# Reading a nanobody interface on ThiS, step by step

The target is ThiS, the thiamine biosynthesis protein from Dyella, and the binder is a nanobody. Everything here about structure, contacts and binding is a prediction computed from modeled complexes of the two chains, not a measurement. Residues are numbered sequentially along each chain shown, not by an antibody scheme.

Target, ThiS: MGGRARRCRCIARRRAGRCLRQRPSGRVPALRECPMKVRINLFGALRDADASGYIELEVPEPCTIGELRELLRDHLRTYAPHISVGLVQRSAFASNDEILHNHRLLPEHGQIAILPPVSGG

Starting nanobody: QVQLAESGGGLVQPGGSLRLSCSASGGFDGILMTGWYRQAPGKQRELVASIFSNGGGPTNYADSVKGRFTISRDNVEKRVYLEMNNLKPEDTAVYYCNALYDYRFYWGQGTQVTVSS

A model of the two together, with the target as the first chain:
Amino acid sequence: MGGRARRCRCIARRRAGRCLRQRPSGRVPALRECPMKVRINLFGALRDADASGYIELEVPEPCTIGELRELLRDHLRTYAPHISVGLVQRSAFASNDEILHNHRLLPEHGQIAILPPVSGG
Amino acid sequence: QVQLAESGGGLVQPGGSLRLSCSASGGFDGILMTGWYRQAPGKQRELVASIFSNGGGPTNYADSVKGRFTISRDNVEKRVYLEMNNLKPEDTAVYYCNALYDYRFYWGQGTQVTVSS
Repeated sequence: MGGRARRCRCIARRRAGRCLRQRPSGRVPALRECPMKVRINLFGALRDADASGYIELEVPEPCTIGELRELLRDHLRTYAPHISVGLVQRSAFASNDEILHNHRLLPEHGQIAILPPVSGG
Repeated sequence: QVQLAESGGGLVQPGGSLRLSCSASGGFDGILMTGWYRQAPGKQRELVASIFSNGGGPTNYADSVKGRFTISRDNVEKRVYLEMNNLKPEDTAVYYCNALYDYRFYWGQGTQVTVSS
């Protein structure tokens, strides 16, 4: 029954800054877990962030592109600090057929591309 | 700019196979993502399969085609293929390829696939 939009705060209960929310029956007051898995395919200079060519994150459901951007930035600060925050902020996200602006929701299938700006052409 | 062209469509009996090909003029190496879509009469265009150029990303498939269709990218021949096996009448549609190039999506003109006995 995931019919309601819910506020999710990332609480570093698990490694990598994943969101944790309260479970049913009140085990964790105030917050509940609402993860979905997203795979972020890396292009350009962002490929240096992970040798596999992608990053998988657990994110709140629903999750906007803007929220994903912040979660990715937090991930990279820990696991690829050589990648500047500015690069992530200037990068575009794309689904299968369109560029997704920050207010848009992640695709339900959890696959997305991040496209850094073209460096000088 | 990139121009896309689909080929390989045709008439086939149920259970048969076809291989669709998508080629790009003047820009294949810059294509970051390619997808196959289909549109049956009276229906909305739907994603069939997609593939990323970075080699590390998974392919995506519509549930209705999983296990029967395979998308692949050939960087030597500069083509993206859709191998369609065990075709069913409900696979009848115009099939389109698209490509993400220079932060824009480009579309081919489509190729007809008809599955009928």

## Step 1: positions 54 and 57

Should we consider the variant with asparagine 54 to arginine and glycine 57 to alanine a downgrade from the current lead, here the starting design? Yes, a large predicted downgrade, so the lead stays. Both residues sit in CDR2. Asn54 rests on the target's Asn41 and Phe43 and its side chain hydrogen-bonds to the backbone of Leu42 and Gly53, while Gly57 uses its own backbone to bond Asn41. With both mutations, the model finds no trustworthy placement. Arginine's extra bulk and charge may not fit where asparagine did, but the pair can't be separated.

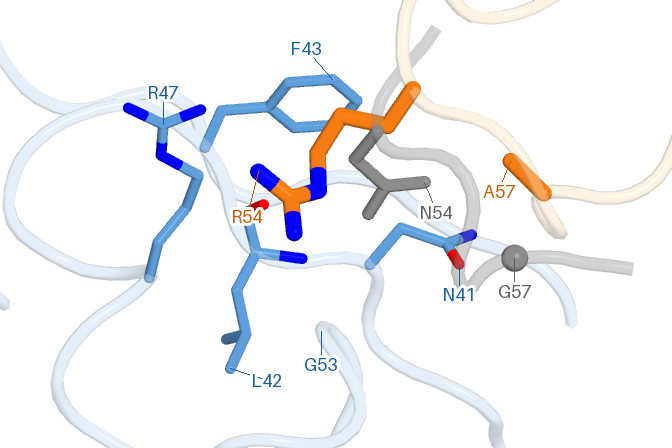
Asparagine 54 to arginine and glycine 57 to alanine, with the old side chains in gray, the new ones in orange and target residues including Asn41, Leu42, Phe43 and Gly53 in blue. In every panel, a dashed line is a polar contact in that particular model; a bond that most other predictions lack is treated as absent in the text.

## Step 2: positions 54 and 58

Are asparagine 54 to phenylalanine and proline 58 to glutamate likely to be harmful to binding? Yes, the prediction is much weaker binding, and the lead is unchanged. In the lead, Pro58 in CDR2 lies against the target's Arg39 and Gln111, next to the Asn54 contacts. The new pair gives no reliable complex. A phenylalanine side chain can't make asparagine's hydrogen bonds, which may be part of the problem. Glutamate's charge, opposite to that of Arg39, evidently doesn't rescue the pair.

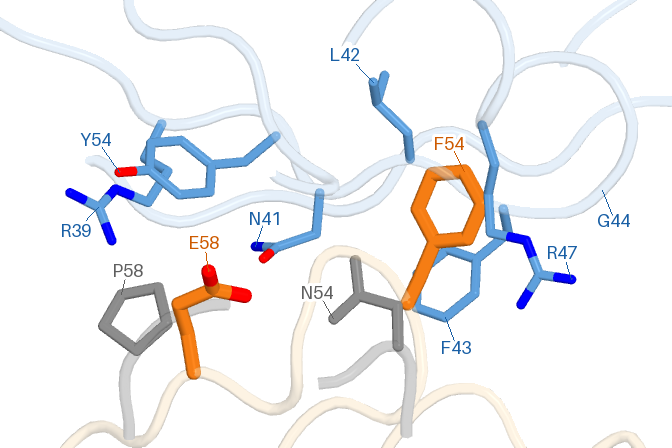
Asparagine 54 to phenylalanine and proline 58 to glutamate, laid onto the earlier design's pose, near the target's Arg39, Asn41, Leu42, Phe43 and Tyr54.

## Step 3: positions 53, 58 and 100

Hypothetically, would serine 53 to glycine, proline 58 to arginine and leucine 100 to asparagine make this binder worse or better? Neither, by prediction; it comes out about level and isn't carried forward. The modeled pose shifts, though. Arg58 leaves Arg39 and Gln111 for a salt bridge with the target's Glu70, with the like charge of Arg73 close by. In CDR3, Leu100 gives up its packing on Leu115, and Asn100 only grazes Leu71. Ser53 had little contact to lose. The new salt bridge may offset what is lost, but the contacts don't settle it.

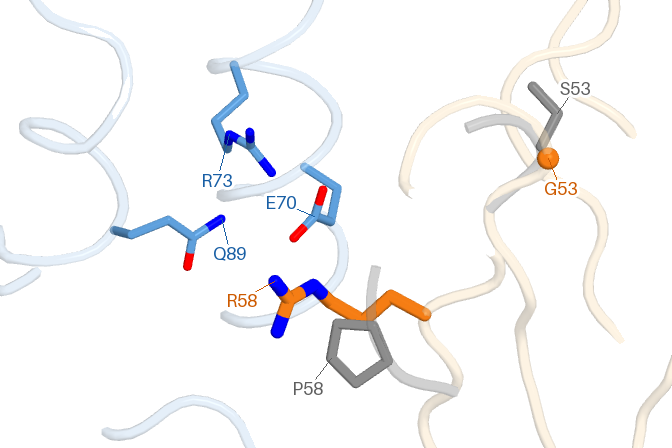
Proline 58 to arginine and serine 53 to glycine, with the old binder laid onto the new pose, near the target's Glu70, Arg73 and Gln89.

## Step 4: positions 53 and 105

Suppose we're deciding whether to order the variant with serine 53 to methionine and phenylalanine 105 to asparagine. Does it bind better or worse than the current lead? Much worse, according to the prediction, so the lead stands. Phe105, in CDR3, packs against the target's Asn96, Asp97 and Glu98, whereas Ser53 has only a light touch on Phe43. No dependable pose emerges for the double mutant. Losing the broad aromatic ring at 105 is a plausible cause, though methionine 53 came along with it.

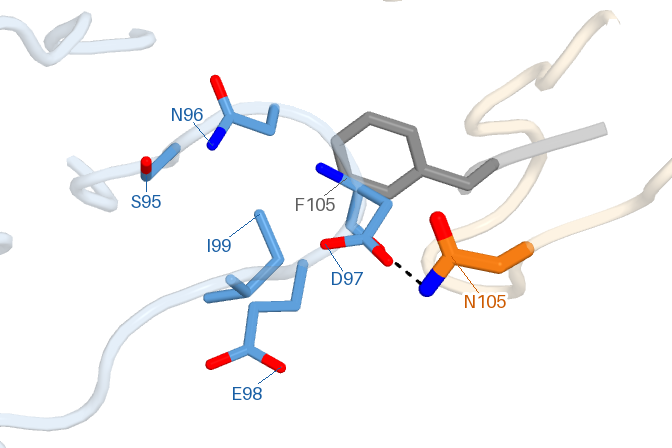
Phenylalanine 105 to asparagine, near the target's Ser95, Asn96, Asp97, Glu98 and Ile99.

## Step 5: positions 32 and 100

Are leucine 32 to tyrosine and leucine 100 to histidine harmful or helpful to the complex? Harmful, and by a wide predicted margin; neither is kept. Leu32 in CDR1 covers the target's Phe43, and Leu100 in CDR3 covers Leu115, so both are greasy contacts. The modeled complex with the replacements is too uncertain to read. Histidine is more polar than leucine and may suit Leu115 poorly, but the result doesn't say which mutation does the damage.

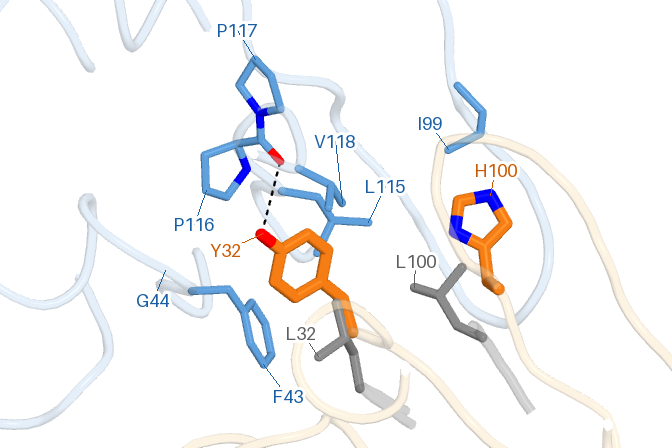
Leucine 32 to tyrosine and leucine 100 to histidine, near the target's Phe43, Leu115, Pro116 and Val118.

## Step 6: positions 32 and 33

What happens to binding when the nanobody carries leucine 32 to isoleucine and methionine 33 to lysine? It probably deteriorates sharply, and the lead remains as it was. Met33 sits beside Leu32 in CDR1 and packs on the target's Ser95 and Asn96. The model can't place the mutated binder with any assurance. Isoleucine is a close match for leucine, so the likelier suspect is lysine, which puts a charge where an uncharged side chain was packed.

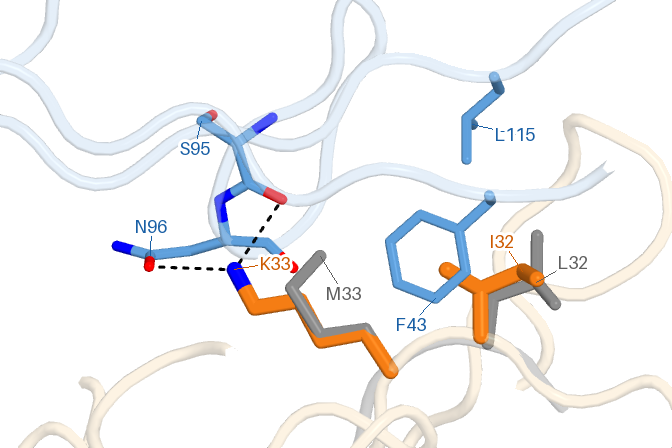
Methionine 33 to lysine and leucine 32 to isoleucine, near the target's Phe43, Ser95, Asn96 and Leu115.

## Step 7: positions 98, 100 and 105

Is the variant with asparagine 98 to glutamine, leucine 100 to glycine and phenylalanine 105 to threonine a downgrade from the current lead? Yes, a large one in the predictions, so nothing is carried forward. All three residues are in CDR3. Asn98's side chain hydrogen-bonds to the backbone of the target's Asn96, Leu100 packs on Leu115, and Phe105 spans Asn96 to Glu98. After the changes, no credible pose is left. Glycine and threonine both offer less surface to pack, a likely weakness, but the shares can't be divided.

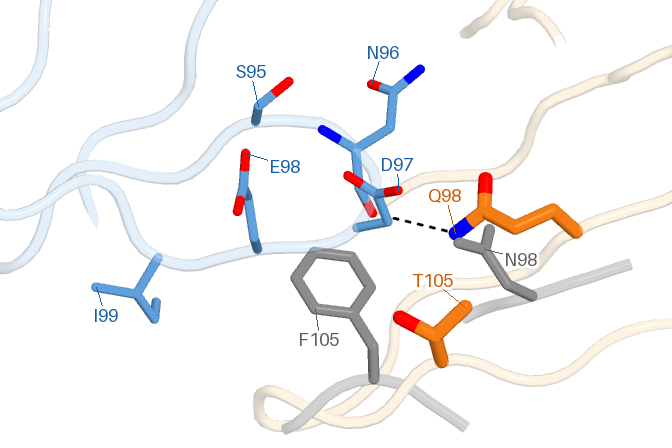
Phenylalanine 105 to threonine and asparagine 98 to glutamine, near the target's Ser95, Asn96, Asp97, Glu98 and Ile99.

## Step 8: position 105

Is phenylalanine 105 to tyrosine likely to be harmful to binding? No, it is predicted to be beneficial, and this variant becomes the current lead. Tyr105 keeps the packing on the target's Asn96, Asp97 and Glu98 and extends it to Ile99. Its side chain also hydrogen-bonds to the backbone of Ser95 and Glu98, which phenylalanine couldn't do. As the only mutation here, it earns the credit: the ring stays, and the added hydroxyl probably supplies the gain.

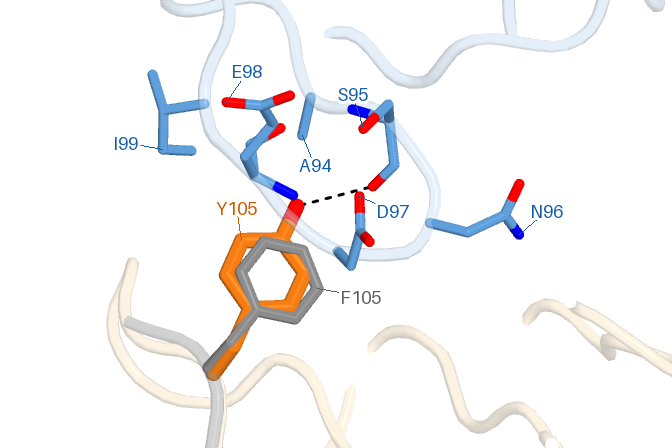
Phenylalanine 105 to tyrosine, near the target's Ser95, Asn96, Asp97, Glu98 and Ile99.

## Step 9: positions 32 and 56

Would leucine 32 to tyrosine and glycine 56 to proline, hypothetically, make the binder worse or better? Neither; predicted binding is about the same, and the lead keeps its leucine and glycine. Tyr32 packs on the target's Phe43 and Leu115, so the larger ring is accommodated. Residue 56, in CDR2, makes only glancing contacts either way. Meanwhile the neighboring Pro58 loses its packing on Arg39, which may cancel any benefit from the tyrosine.

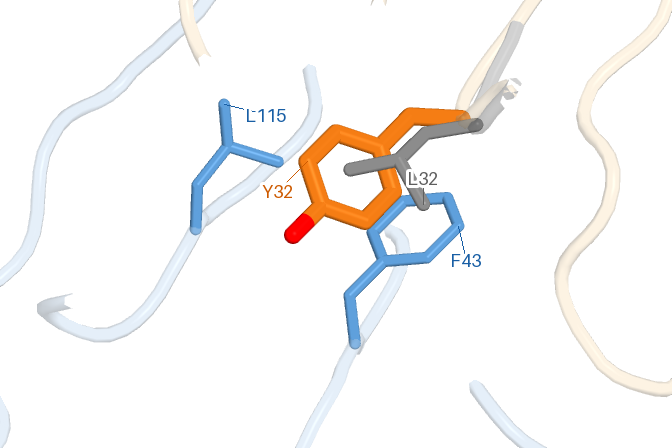
Leucine 32 to tyrosine, near the target's Phe43 and Leu115.

## Step 10: positions 53 and 58

If we were choosing whether to order the variant with serine 53 to phenylalanine and proline 58 to alanine, would it bind better or worse than the current lead? Better, the prediction says, and both mutations join the lead. The local contacts hardly explain it. Phe53 still only brushes the target's Phe43, and Ala58 trades proline's packing on Arg39 for light touches on Arg39, Asn41 and Gln111. Elsewhere, the framework residue Tyr37 now packs on Asp97. Perhaps the smaller alanine lets the binder settle slightly differently, but that is a guess.

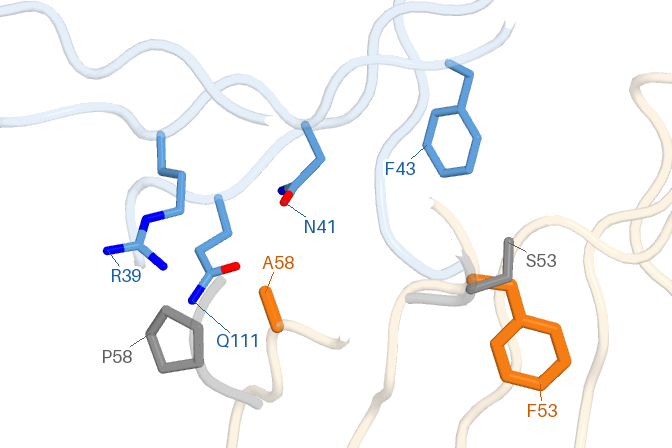
Proline 58 to alanine and serine 53 to phenylalanine, near the target's Arg39, Asn41, Phe43 and Gln111.

## Step 11: positions 32, 50 and 102

Are leucine 32 to isoleucine, serine 50 to glycine and aspartate 102 to threonine harmful or helpful to the complex? Helpful, by prediction, and all three are carried forward. Ile32 keeps the packing on the target's Phe43 and Leu115. Gly50, in CDR2, gives up serine's hydrogen bond to Asn96, and residue 102 in CDR3 has no steady contact before or after. The gains lie nearby: Asn54 now bonds to Asn41, though it drops Leu42's backbone, and Asn60 bonds to Asn96. Glycine's small size may allow that rearrangement, but the three mutations aren't tested apart.

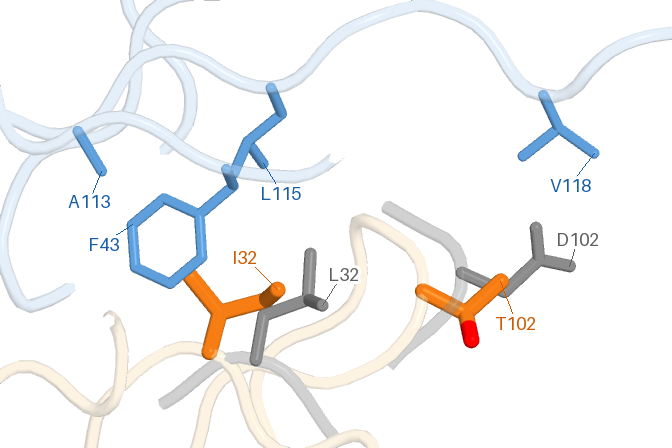
Leucine 32 to isoleucine and aspartate 102 to threonine, near the target's Phe43, Ala113, Leu115 and Val118.

## Step 12: positions 53 and 100

What happens to binding when phenylalanine 53 goes to serine and leucine 100 to asparagine? It probably falls a long way, and the lead is retained. Both residues touch the target only lightly in the lead, Phe53 at Phe43 and Leu100 at Ala94 and Leu115, yet the double mutant yields no convincing pose. Both replacements swap a greasy side chain for a polar one, which may cost more than the contacts suggest. Asparagine 100 was tolerated in step 3, but in a different pose.

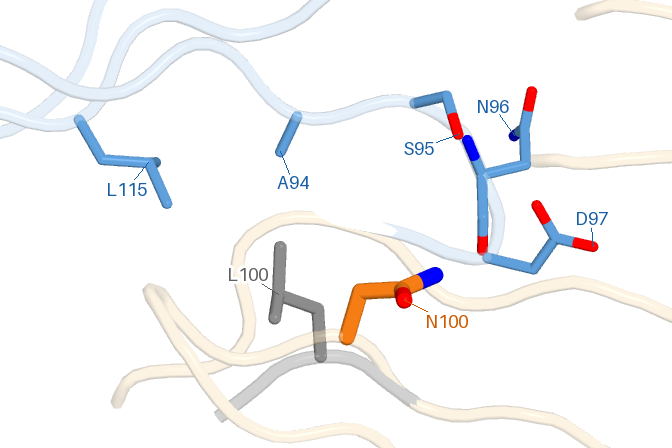
Leucine 100 to asparagine, laid onto the earlier design's pose, near the target's Ala94, Ser95, Asn96, Asp97 and Leu115.

## Step 13: positions 58, 103 and 105

Does the variant with alanine 58 to aspartate, tyrosine 103 to phenylalanine and tyrosine 105 to phenylalanine count as a downgrade from the current lead? Yes, it is predicted to bind worse, so it is set aside. Asp58 does gain a salt bridge with the target's Arg39. In CDR3, Phe103 still packs on Ala92 and Leu115 but loses the hydrogen bond to Pro116's backbone, and Phe105 loses those to the backbone of Ser95 and Glu98. The two missing hydroxyls probably outweigh the new charge pair.

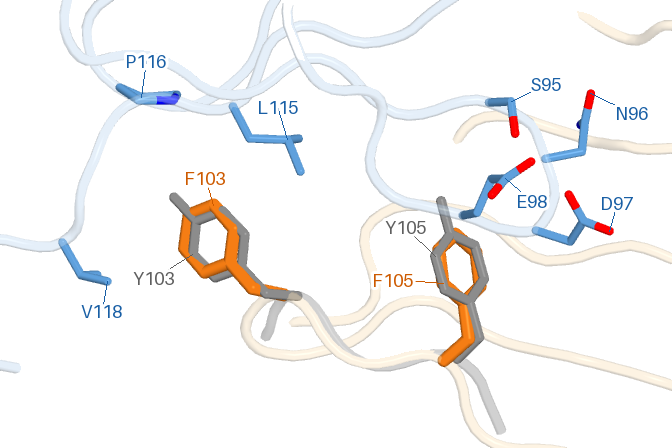
Tyrosine 105 to phenylalanine and tyrosine 103 to phenylalanine, near the target's Ser95, Glu98, Leu115 and Pro116.

## Step 14: positions 54, 103 and 105

Are asparagine 54 to isoleucine, tyrosine 103 to alanine and tyrosine 105 to glutamine likely to be harmful? Yes, severely so in the prediction, and the lead holds. These mutations replace three residues that both pack and hydrogen-bond: Asn54 at the target's Asn41, Phe43 and Gly53, Tyr103 at Ala92, Leu115 and Pro116, and Tyr105 from Ser95 to Ile99. The binder can no longer be placed reliably. Two aromatic rings vanish at once, a likely burden, though no single change can be blamed.

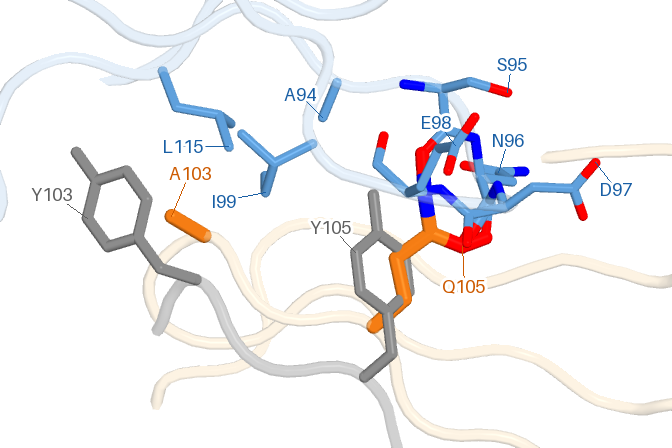
Tyrosine 105 to glutamine and tyrosine 103 to alanine, near the target's Ser95, Asn96, Asp97, Glu98 and Leu115.

## Step 15: position 105

Would tyrosine 105 to arginine, taken alone, make the binder worse or better at binding ThiS? Much worse, the model predicts, and tyrosine stays in the lead. This one is informative because nothing else changes. The target's Asp97 and Glu98 are acidic, so a positive charge might look attractive here, yet no trustworthy pose results. The likely reading is that this spot needs an aromatic ring more than it needs a matching charge.

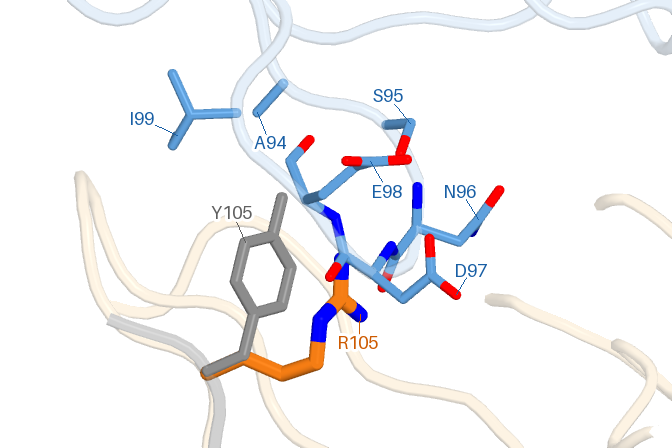
Tyrosine 105 to arginine, laid onto the earlier design's pose, near the target's Ser95, Asn96, Asp97, Glu98 and Ile99.

## Step 16: position 52

Say the variant with phenylalanine 52 to serine is up for ordering. Will it bind better or worse than the current lead? Far worse, if the prediction holds, so the phenylalanine is kept. Phe52, in CDR2, packs on the target's Asn41, Gln111, Ile112 and Ala113. With serine there, the modeled complex loses its credibility. Again the mutation stands alone, so the loss belongs to this position: serine is probably too small and too polar to fill in for the ring.

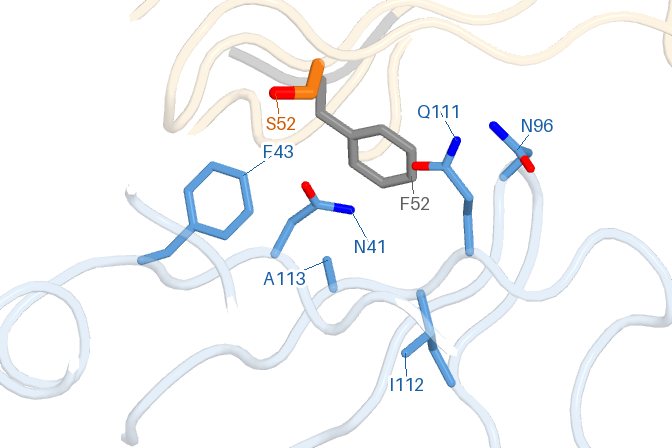
Phenylalanine 52 to serine, laid onto the earlier design's pose, near the target's Asn41, Gln111, Ile112 and Ala113.

## Step 17: positions 33 and 102

Are methionine 33 to leucine and threonine 102 to aspartate harmful or helpful to the complex? Helpful, in the prediction, and both enter the lead, which returns residue 102 to its original aspartate. The contacts don't explain the gain. Leu33 packs only on the target's Asn96, where Met33 also reached Ala94 and Ser95, and residue 102 has no steady contact in either form. What can be said is that leucine keeps position 33 greasy.

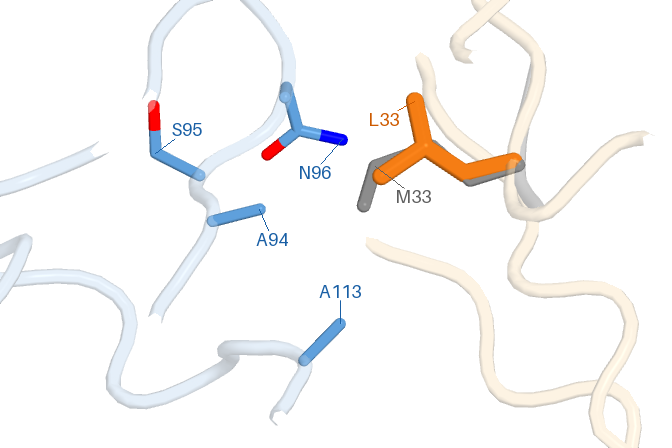
Methionine 33 to leucine, near the target's Ala94, Ser95, Asn96 and Ala113.

## Step 18: positions 50 and 105

What happens to binding when the nanobody carries glycine 50 to asparagine and tyrosine 105 to lysine? It probably collapses, and the lead is unchanged. Gly50 only skims the target's Asn96, while Tyr105 holds its packing and hydrogen bonds from Ser95 to Ile99. The mutant has no pose worth trusting. Lysine, like arginine in step 15, brings a positive charge but no ring, which probably accounts for much of the loss; asparagine 50 may add to it.

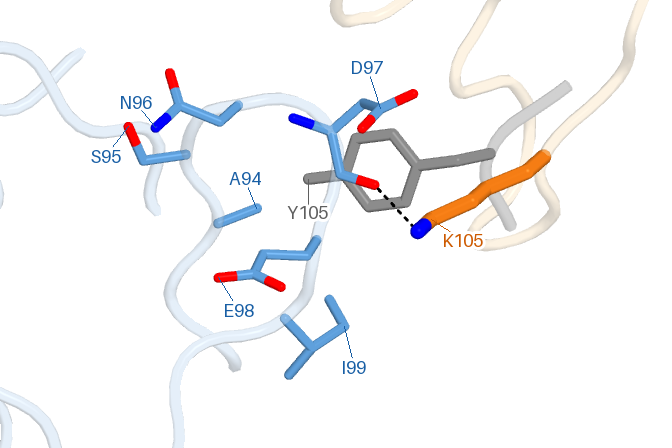
Tyrosine 105 to lysine, near the target's Ser95, Asn96, Asp97, Glu98 and Ile99.

## The overall best

The best design is the lead from step 17, predicted to bind far better than the start. It carries leucine 32 to isoleucine, methionine 33 to leucine, serine 50 to glycine, serine 53 to phenylalanine, proline 58 to alanine and phenylalanine 105 to tyrosine.

Final nanobody: QVQLAESGGGLVQPGGSLRLSCSASGGFDGIILTGWYRQAPGKQRELVAGIFFNGGGATNYADSVKGRFTISRDNVEKRVYLEMNNLKPEDTAVYYCNALYDYRYYWGQGTQVTVSS

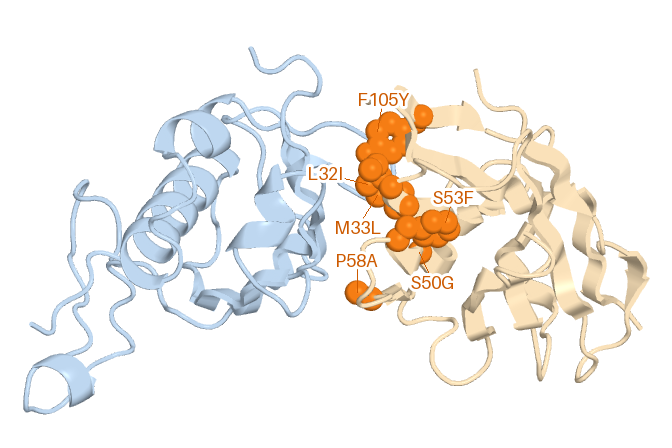
The whole final complex, with the target in pale blue, the binder in pale orange and the side chains that differ from the start as orange spheres.

## What this target wants from a binder

The clearest lesson is at position 105, facing the target's stretch from Ser95 to Ile99. The predictions favor tyrosine: a ring to pack and a hydroxyl to hydrogen-bond. Phenylalanine is a weaker second choice, and every non-aromatic replacement tried, charged or not, comes with a large predicted loss. Position 52 also calls for a large greasy side chain, with phenylalanine clearly preferred over serine against Ile112 and Ala113.

Other lessons are less certain because mutations came together. Asn54 looks worth keeping for its bonds around Asn41 and Gly53, since every variant that replaced it fared badly. Tyr103 appears to serve both by packing near Leu115 and by bonding to Pro116's backbone. Positions 32 and 33 seem to suit uncharged, mostly greasy side chains, and lysine at 33 is best avoided. Leucine is the safer choice at 100, and asparagine at 98.

At position 58, small alanine appears in the best design, while acidic replacements appear only in variants that lost. A salt bridge there or a positive charge near Asp97 and Glu98 is no substitute for well-packed rings and hydrogen bonds to the target's backbone.